An aspartate on a helix stands out at this site on the single-stranded DNA binding protein from Pseudomonadaceae, because the starting nanobody gathers its CDR2 arginines around it. A nearby target loop meets the binder's CDR1, CDR3 and framework. Every structure and binding effect described here is inferred by computation, and none has been measured.

Target: MEDKWGGDYSVTLEVDHGILTEERAQQINGFWSGDDYRLDEESGDVVMAVIRLAGATLIRVMFEQGGAFFGEKDTGTQLAWTDDLHEEEGWGGTDETIFGWCGIRCVGADVEVPGFDNVELKEVATSERGLP

Starting nanobody: DVQLQESGGGLVQAGGSLRLSCAASGSISDFDFLGWWRQAPGKEREFVARILIGVRIRLADSVKGRFTISIDSAENTLALQMNRLKPEDTAVYYCFAYDDEKYWGQGTQVTVSS

Here is the predicted structure of the unmutated complex.
């Protein structure tokens, strides 16, 4: 099977910078390994590193659930995906606002998972040593 | 301008049940979400249960299977049914509502004796 898709993925986030301070962002970024790498990739801006990490986390979760497509008019869907981000390990869970402990909410996404129609079969040589 | 008033707290033996209620002065269905938080002495306030209006209900792992959150639209109240109570459930329980601003109740004491 040959994979011929080059998938375009986007999530749109809204950030409450009164909640997602540098201190809070340091706590989130430091929860998972690779914190120095993420920080370096954003030129030392830990808030930007965490926002980027939230986007990556949401895309992964959306892939696991078959994709997502929604925008600013889809309030219930926004709340549902935001809640999924907040409940991921290290993101602090529910807080007193729709931004959660982490200060981030998801307001849109375009994440398409390849389906049966997005792939083609191509036969390659059988190379396993089990064949005589 | 929104007022939240909790009731139903008290003293109960371990294994017992309590039902907390939260009355709202405004329409309870106008919020983005509603919930219950609790705070034990010397600890930070912790999440117990919430309703994302029109989306889902979520409970903390420590109370799943024992607590149930619900809305009575006719009474305009938020309820928390607490079953099989444990001493670690002892706390002040706060009703919470959010619609762009945060609204907290005054809290109701729940004490579970061993």
């Amino acid at each position: 099977m040959e994979d011929k898709w080059g998938g375009d993925y986007s999530v749109t986030l809204e950030v409450d910078h009164g909640i997602l301070t540098e201190e809070r962002a340091q706590q989130i970024n430091g929860f998972w390994s690779g914190d120095d790498y993420r920080l370096d990739e954003e030129s030392g801006d830990v808030v930007m590193a965490v926002i980027r990490l939230a986007g990556a986390t949401l895309i992964r979760v959306m892939f696991e659930q078959g994709g997502a497509f929604f925008g600013e008019k889809d309030t219930g869907t926004q709340l549902a995906w935001t809640d999924d981000l907040h409940e991921e390990e290290g993101w602090g869970g529910t807080d007193e606002t729709i931004f959660g402990w982490c200060g981030i909410r998801c307001v849109g996404a375009d994440v398409e998972v390849p389906g049966f129609d997005n792939v083609e079969l191509k036969e390659v040589a059988t190379s396993e040593r089990g064949l005589p | 301008d929104v007022q939240l008033q909790e009731s139903g707290g008290g003293l109960v033996q371990a294994g017992g049940s309590l039902r907390l209620s939260c009355a709202a002065s405004g329409s309870i269905s106008d919020f983005d979400f509603l919930g219950w938080w609790r705070q034990a002495p010397g600890k930070e306030r912790e999440f117990v249960a919430r309703i994302l209006i029109g989306v889902r209900i979520r409970l903390a792992d420590s109370v799943k299977g024992r607590f149930t959150i619900s809305i009575d639209s006719a009474e305009n109240t938020l309820a928390l049914q607490m079953n099989r109570l444990k001493p670690e459930d002892t706390a002040v329980y706060y009703c919470f509502a959010y619609d762009d601003e945060k609204y907290w109740g005054q809290g109701t004491q729940v004490t579970v004796s061993s």

Numbering runs sequentially along each chain and follows no antibody scheme. The aspartate is target D83, in the helical stretch that includes T75, L79 and A80, and the loop spans target T94 to F99. All replacements are in the binder, and each mutant is made from the running best and compared with it.

The first mutant combines D32→Y in CDR1 with F96→V in CDR3, and is predicted to be helpful. Binder D32 has no stable partner, whereas the tyrosine lies against target T75, L79 and I98, spanning helix and loop. The smaller V96 gives up the phenylalanine's contact with target E96, but binder F33 and W37 now touch that glutamate, and binder F47 reaches target T94. Binder R50 loses its salt bridge to target E87 and its hydrogen bond to T94, and binder R58 stops packing against target D83.

An aromatic ring plausibly suits the leucine and isoleucine surface better than a carboxylate does, though the gain belongs to the pair. Both replacements enter the running best.

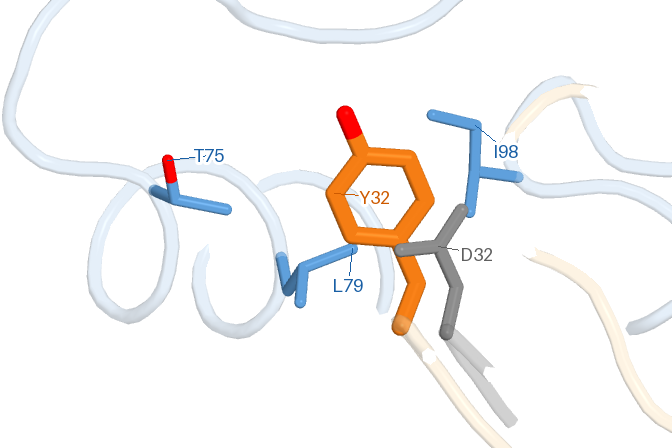
D32→Y beside target T75, L79 and I98, with the old side chain in gray, the new one in orange and target residues in blue. In every panel, a dashed line is a polar contact in that particular model; the text counts only contacts that most of the models share.

R58→N in CDR2 comes with K102→T in CDR3, and the prediction is that they are helpful. The arginine's salt bridges to target D83 and E87 give way to a hydrogen bond from the asparagine to D83. Where the lysine rests against target E96 and T97, the threonine stays on E96 and hydrogen-bonds to its backbone. Short polar side chains may gain by having less flexibility to lose on binding, even on an acidic surface. Both are carried forward, so the running best holds Y32, N58, V96 and T102.

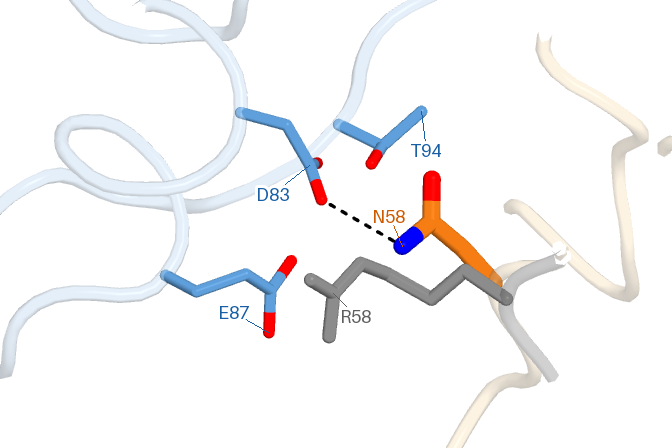
R58→N with target D83, E87 and T94.

Within CDR2, R50→H plus V55→Y is predicted to be very harmful. In the running best, R50 forms a salt bridge with target D83 and leans on T94, while V55 fits against target G76, L79 and A80. Histidine is shorter than arginine and mostly neutral, and tyrosine may be too large to sit so close to the helix. The mutant cannot be placed reliably on the target, so these explanations rest on the old contacts.

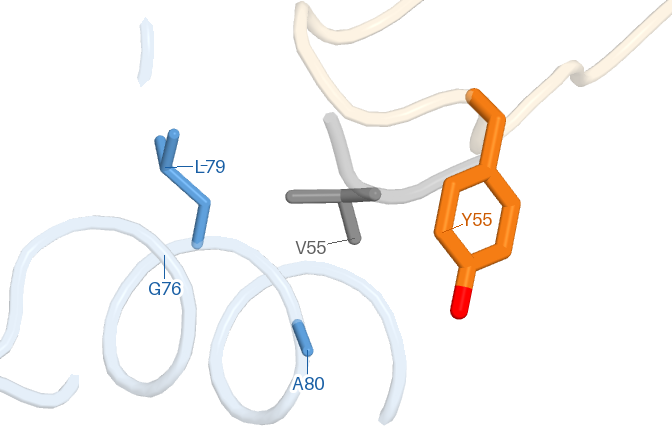
V55→Y, laid onto the earlier design's pose, near target G76, L79 and A80.

The CDR3 pair V96→M and Y98→G is predicted to do serious harm. Binder V96 only grazes target E96, but binder Y98 covers target T97 and I98. Glycine removes that ring and loosens the backbone, which a longer side chain at position 96 apparently cannot offset. No dependable binding arrangement emerges to show where the methionine would go.

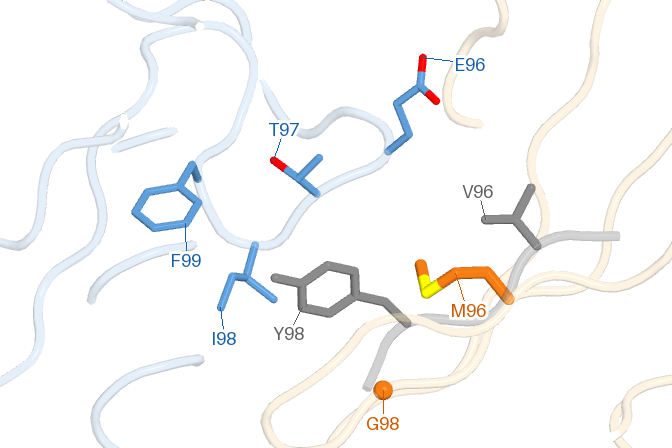
Y98→G and V96→M beside target E96, T97, I98 and F99.

Restoring arginine with N58→R while enlarging a ring with Y98→W is strongly harmful in the prediction. The mutant exchanges the asparagine that hydrogen-bonds to target D83 and the tyrosine that lies on target T97 and I98, and its position on the target is uncertain. Aromatic character alone may be insufficient at binder position 98, although the returning arginine could share the blame.

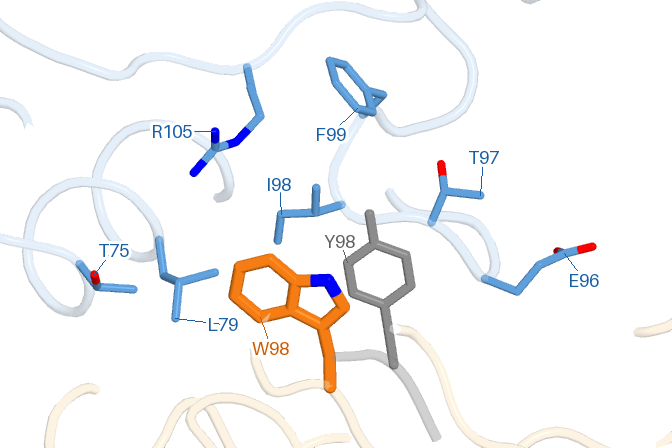
Y98→W with target T75, L79, R105 and the loop from E96 to F99.

For R50→F with N58→P, the computed effect is severely harmful. Both original side chains make polar contacts with target D83, and neither phenylalanine nor proline can donate a hydrogen bond to it. Proline also restricts the backbone and might distort CDR2. With no trustworthy model of this complex, lost pairing and altered shape cannot be told apart.

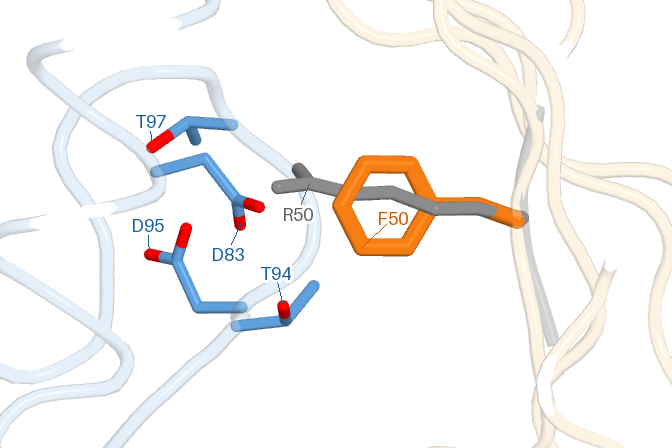
R50→F, superimposed on the earlier pose, with target D83, T94, D95 and T97.

A mutant carrying Y32→W and Y98→D is predicted to be very harmful. In the running best these tyrosines both touch target I98, with Y32 extending to the helix and Y98 to target T97. Their successors have no reliable placement. Aspartate would swap a broad packing surface for a negative charge near target D95 and E96, a likely penalty, and whether tryptophan alone would fit at position 32 remains open.

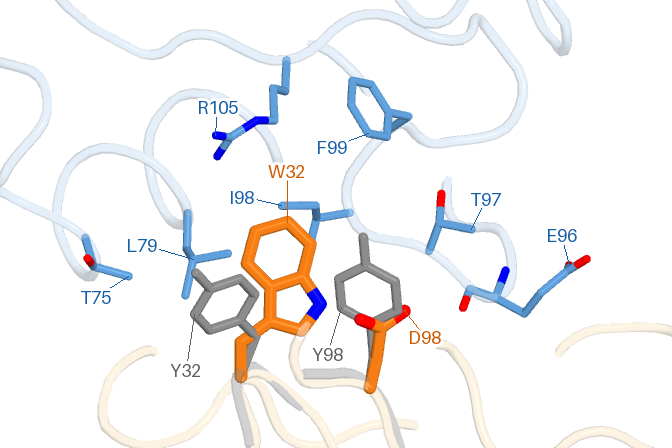
Y32→W and Y98→D on the earlier pose, among target residues including T75, L79, T97 and I98.

L52→Y and N58→Y put tyrosines into CDR2, with a highly harmful predicted result. Binder L52 packs against target D83, the same residue that accepts the hydrogen bond from binder N58. Bulky rings at both positions may crowd that aspartate, but the modelled complex is too uncertain to confirm a clash.

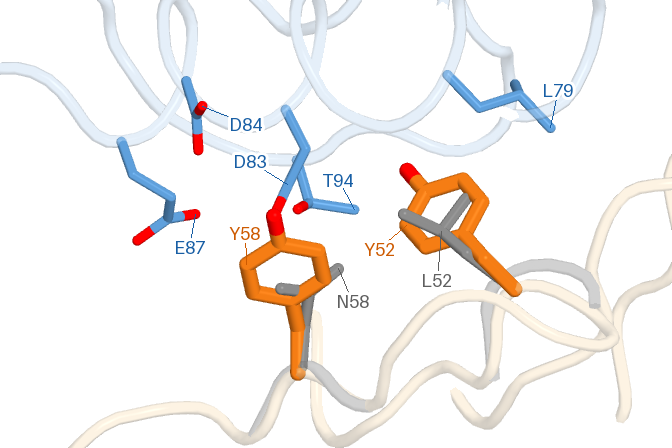
L52→Y and N58→Y, overlaid on the earlier pose, with target L79, D83, D84, E87 and T94.

Pairing R50→H with N58→R is also predicted to be very harmful. In effect an arginine moves from position 50 to 58, at the cost of the existing salt bridge and hydrogen bond to target D83, and no convincing pose results. The overall charge hardly changes, which suggests that where the charge sits matters.

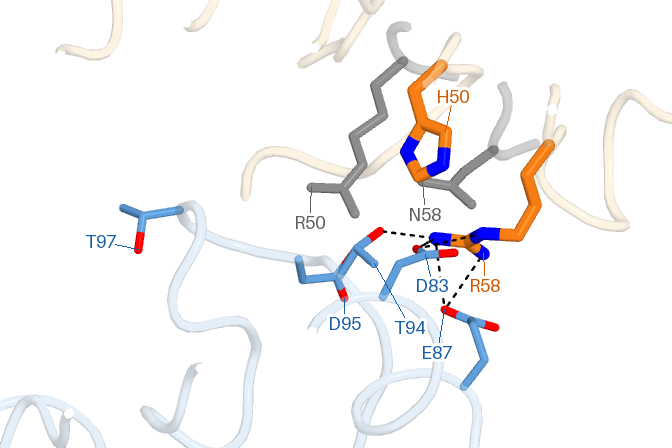
R50→H and N58→R near target D83, E87, T94, D95 and T97.

R50→K together with Y98→I comes out as severely harmful in the computation. Lysine keeps the charge that pairs with target D83, and isoleucine could offer a hydrophobic surface to target T97 and I98, yet the mutant finds no well-defined position. Arginine's reach and flat guanidinium group may be needed, or tyrosine's ring, or both.

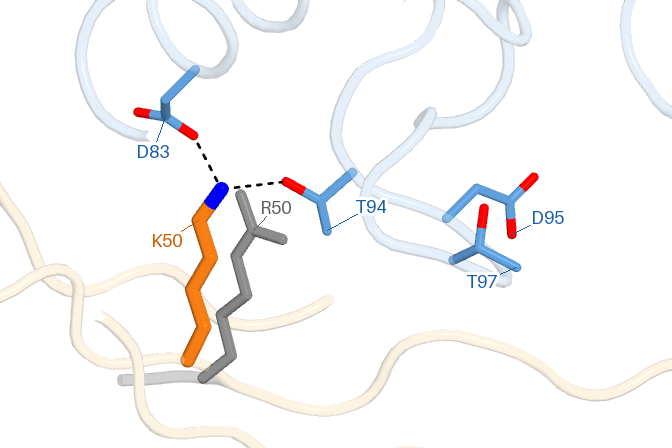
R50→K beside target D83, T94, D95 and T97.

F33→G in CDR1 and Y98→N in CDR3 are predicted to be very harmful together. Binder F33 lies across target E96, T97 and I98, and binder Y98 shares T97 and I98 with it. Removing both rings probably strips away much of the surface that holds this loop, consistent with the lack of a credible bound model.

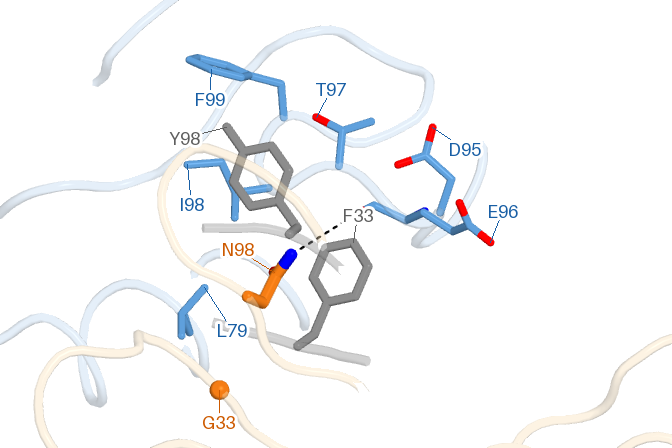
Y98→N and F33→G with target L79 and the loop from D95 to F99.

With R50→Y and Y98→D, the expected harm is large. The binder loses the positive charge facing target D83 and trades the ring on target T97 and I98 for a carboxylate. New contacts cannot be assigned with confidence, but both replacements make the binder more negative, which is unlikely to suit so acidic a site.

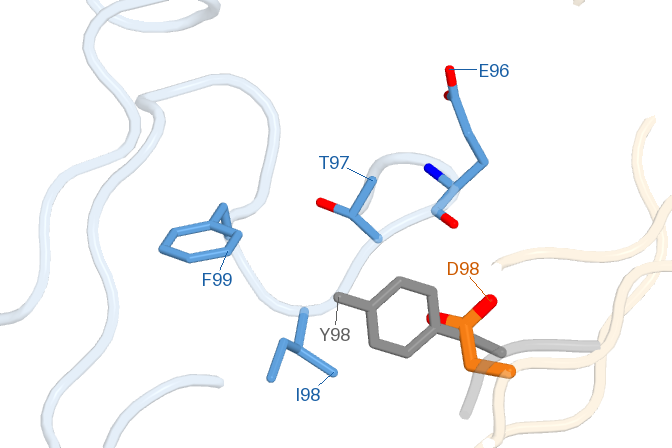
Y98→D, placed on the earlier pose, beside target E96, T97, I98 and F99.

Y32→D and N58→R return two positions to their starting residues, and this is predicted to be harmful, though less so than the preceding mutant. The aspartate touches target L79 but lacks the tyrosine's reach to T75 and I98. The arginine regains salt bridges to target D83 and E87 in place of the asparagine's hydrogen bond, and binder L52 picks up target L79. The added charge pairing does not rescue the mutant, which supports, without isolating, the value of a ring at position 32.

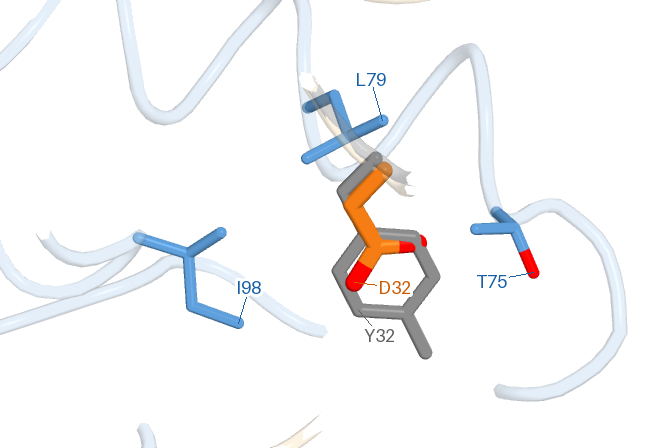
Y32→D with target T75, L79 and I98.

When R50→Y accompanies L52→K, the prediction is a very harmful change. Target D83 loses both its salt bridge with binder R50 and its packing against binder L52. A lysine at position 52 keeps a positive charge in CDR2 but apparently cannot stand in for the arginine, and the mutant's placement is too uncertain to say what either new side chain touches.

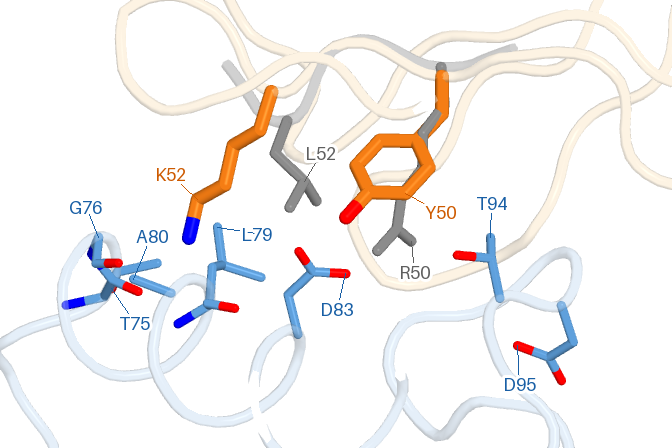
R50→Y and L52→K, laid onto the earlier pose, with target T75, G76, L79, A80, D83, T94 and D95.

The CDR2 mutant with L52→I and N58→R is predicted to be strongly harmful. The leucine's contact with target D83 is exchanged for isoleucine contacts with G76, L79 and A80. Binder R58 forms salt bridges with target D83 and E87 and a hydrogen bond to T94, where the asparagine bonds only to D83. Meanwhile binder Y32 loses target I98, and binder F33 gains target L79 but leaves E96 and T97.

The contacts at the replaced positions look favorable and do not explain so large a loss. One possibility is that CDR1 shifts toward the helix at the expense of its hold on the loop.

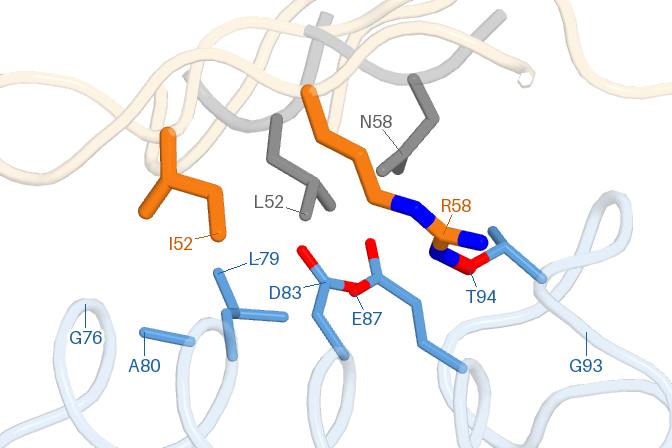
N58→R and L52→I among target G76, L79, A80, D83, E87, G93 and T94.

The best design overall is the second mutant, carrying D32→Y, R58→N, F96→V and K102→T. Relative to the start, this set is predicted to be very helpful, and its interface is modelled with moderate confidence.

Final nanobody: DVQLQESGGGLVQAGGSLRLSCAASGSISDFYFLGWWRQAPGKEREFVARILIGVRINLADSVKGRFTISIDSAENTLALQMNRLKPEDTAVYYCVAYDDETYWGQGTQVTVSS

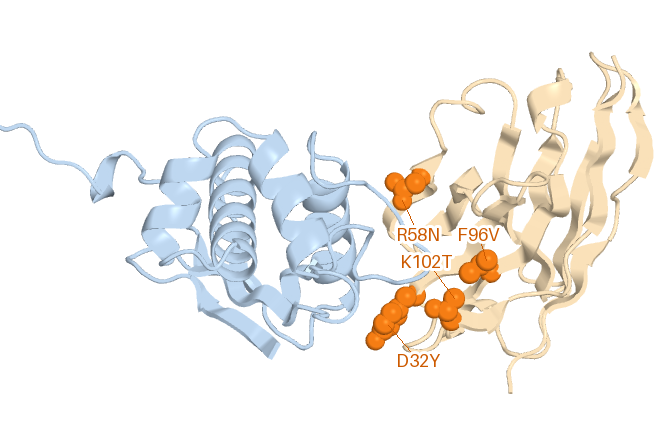
The whole final complex, with the target in pale blue, the binder in pale orange and the side chains that differ from the start as orange spheres.

The predictions favor a binder that holds the target's helix and loop together, although replacements always come in pairs here, so preferences at single positions are inferences. Around target T97 and I98 they favor the aromatic side chains of binder F33 and Y98, with Y32 linking target I98 to T75 and L79. Binder W37, F47 and W104 line the stretch from target T94 to E96, and a short polar T102 bonds to the backbone of E96. A small valine is compatible with binder position 96.

At target D83, the favored arrangement is arginine at binder positions 50 and 56, leucine at 52 and a compact hydrogen-bond donor, asparagine, at 58. Binder V55 supplies a small hydrophobic group against target G76, L79 and A80. The roles of R56 and the framework aromatics rest on modelled contacts alone, since no mutant changes them.

Every mutant that replaces binder R50 or Y98 is predicted to be very harmful, even with a chemically similar residue. The predictions also argue against bulky rings in CDR2, carboxylates at binder positions 32 and 98, and extra salt bridges from position 58 when they come with less aromatic packing on the target's loop.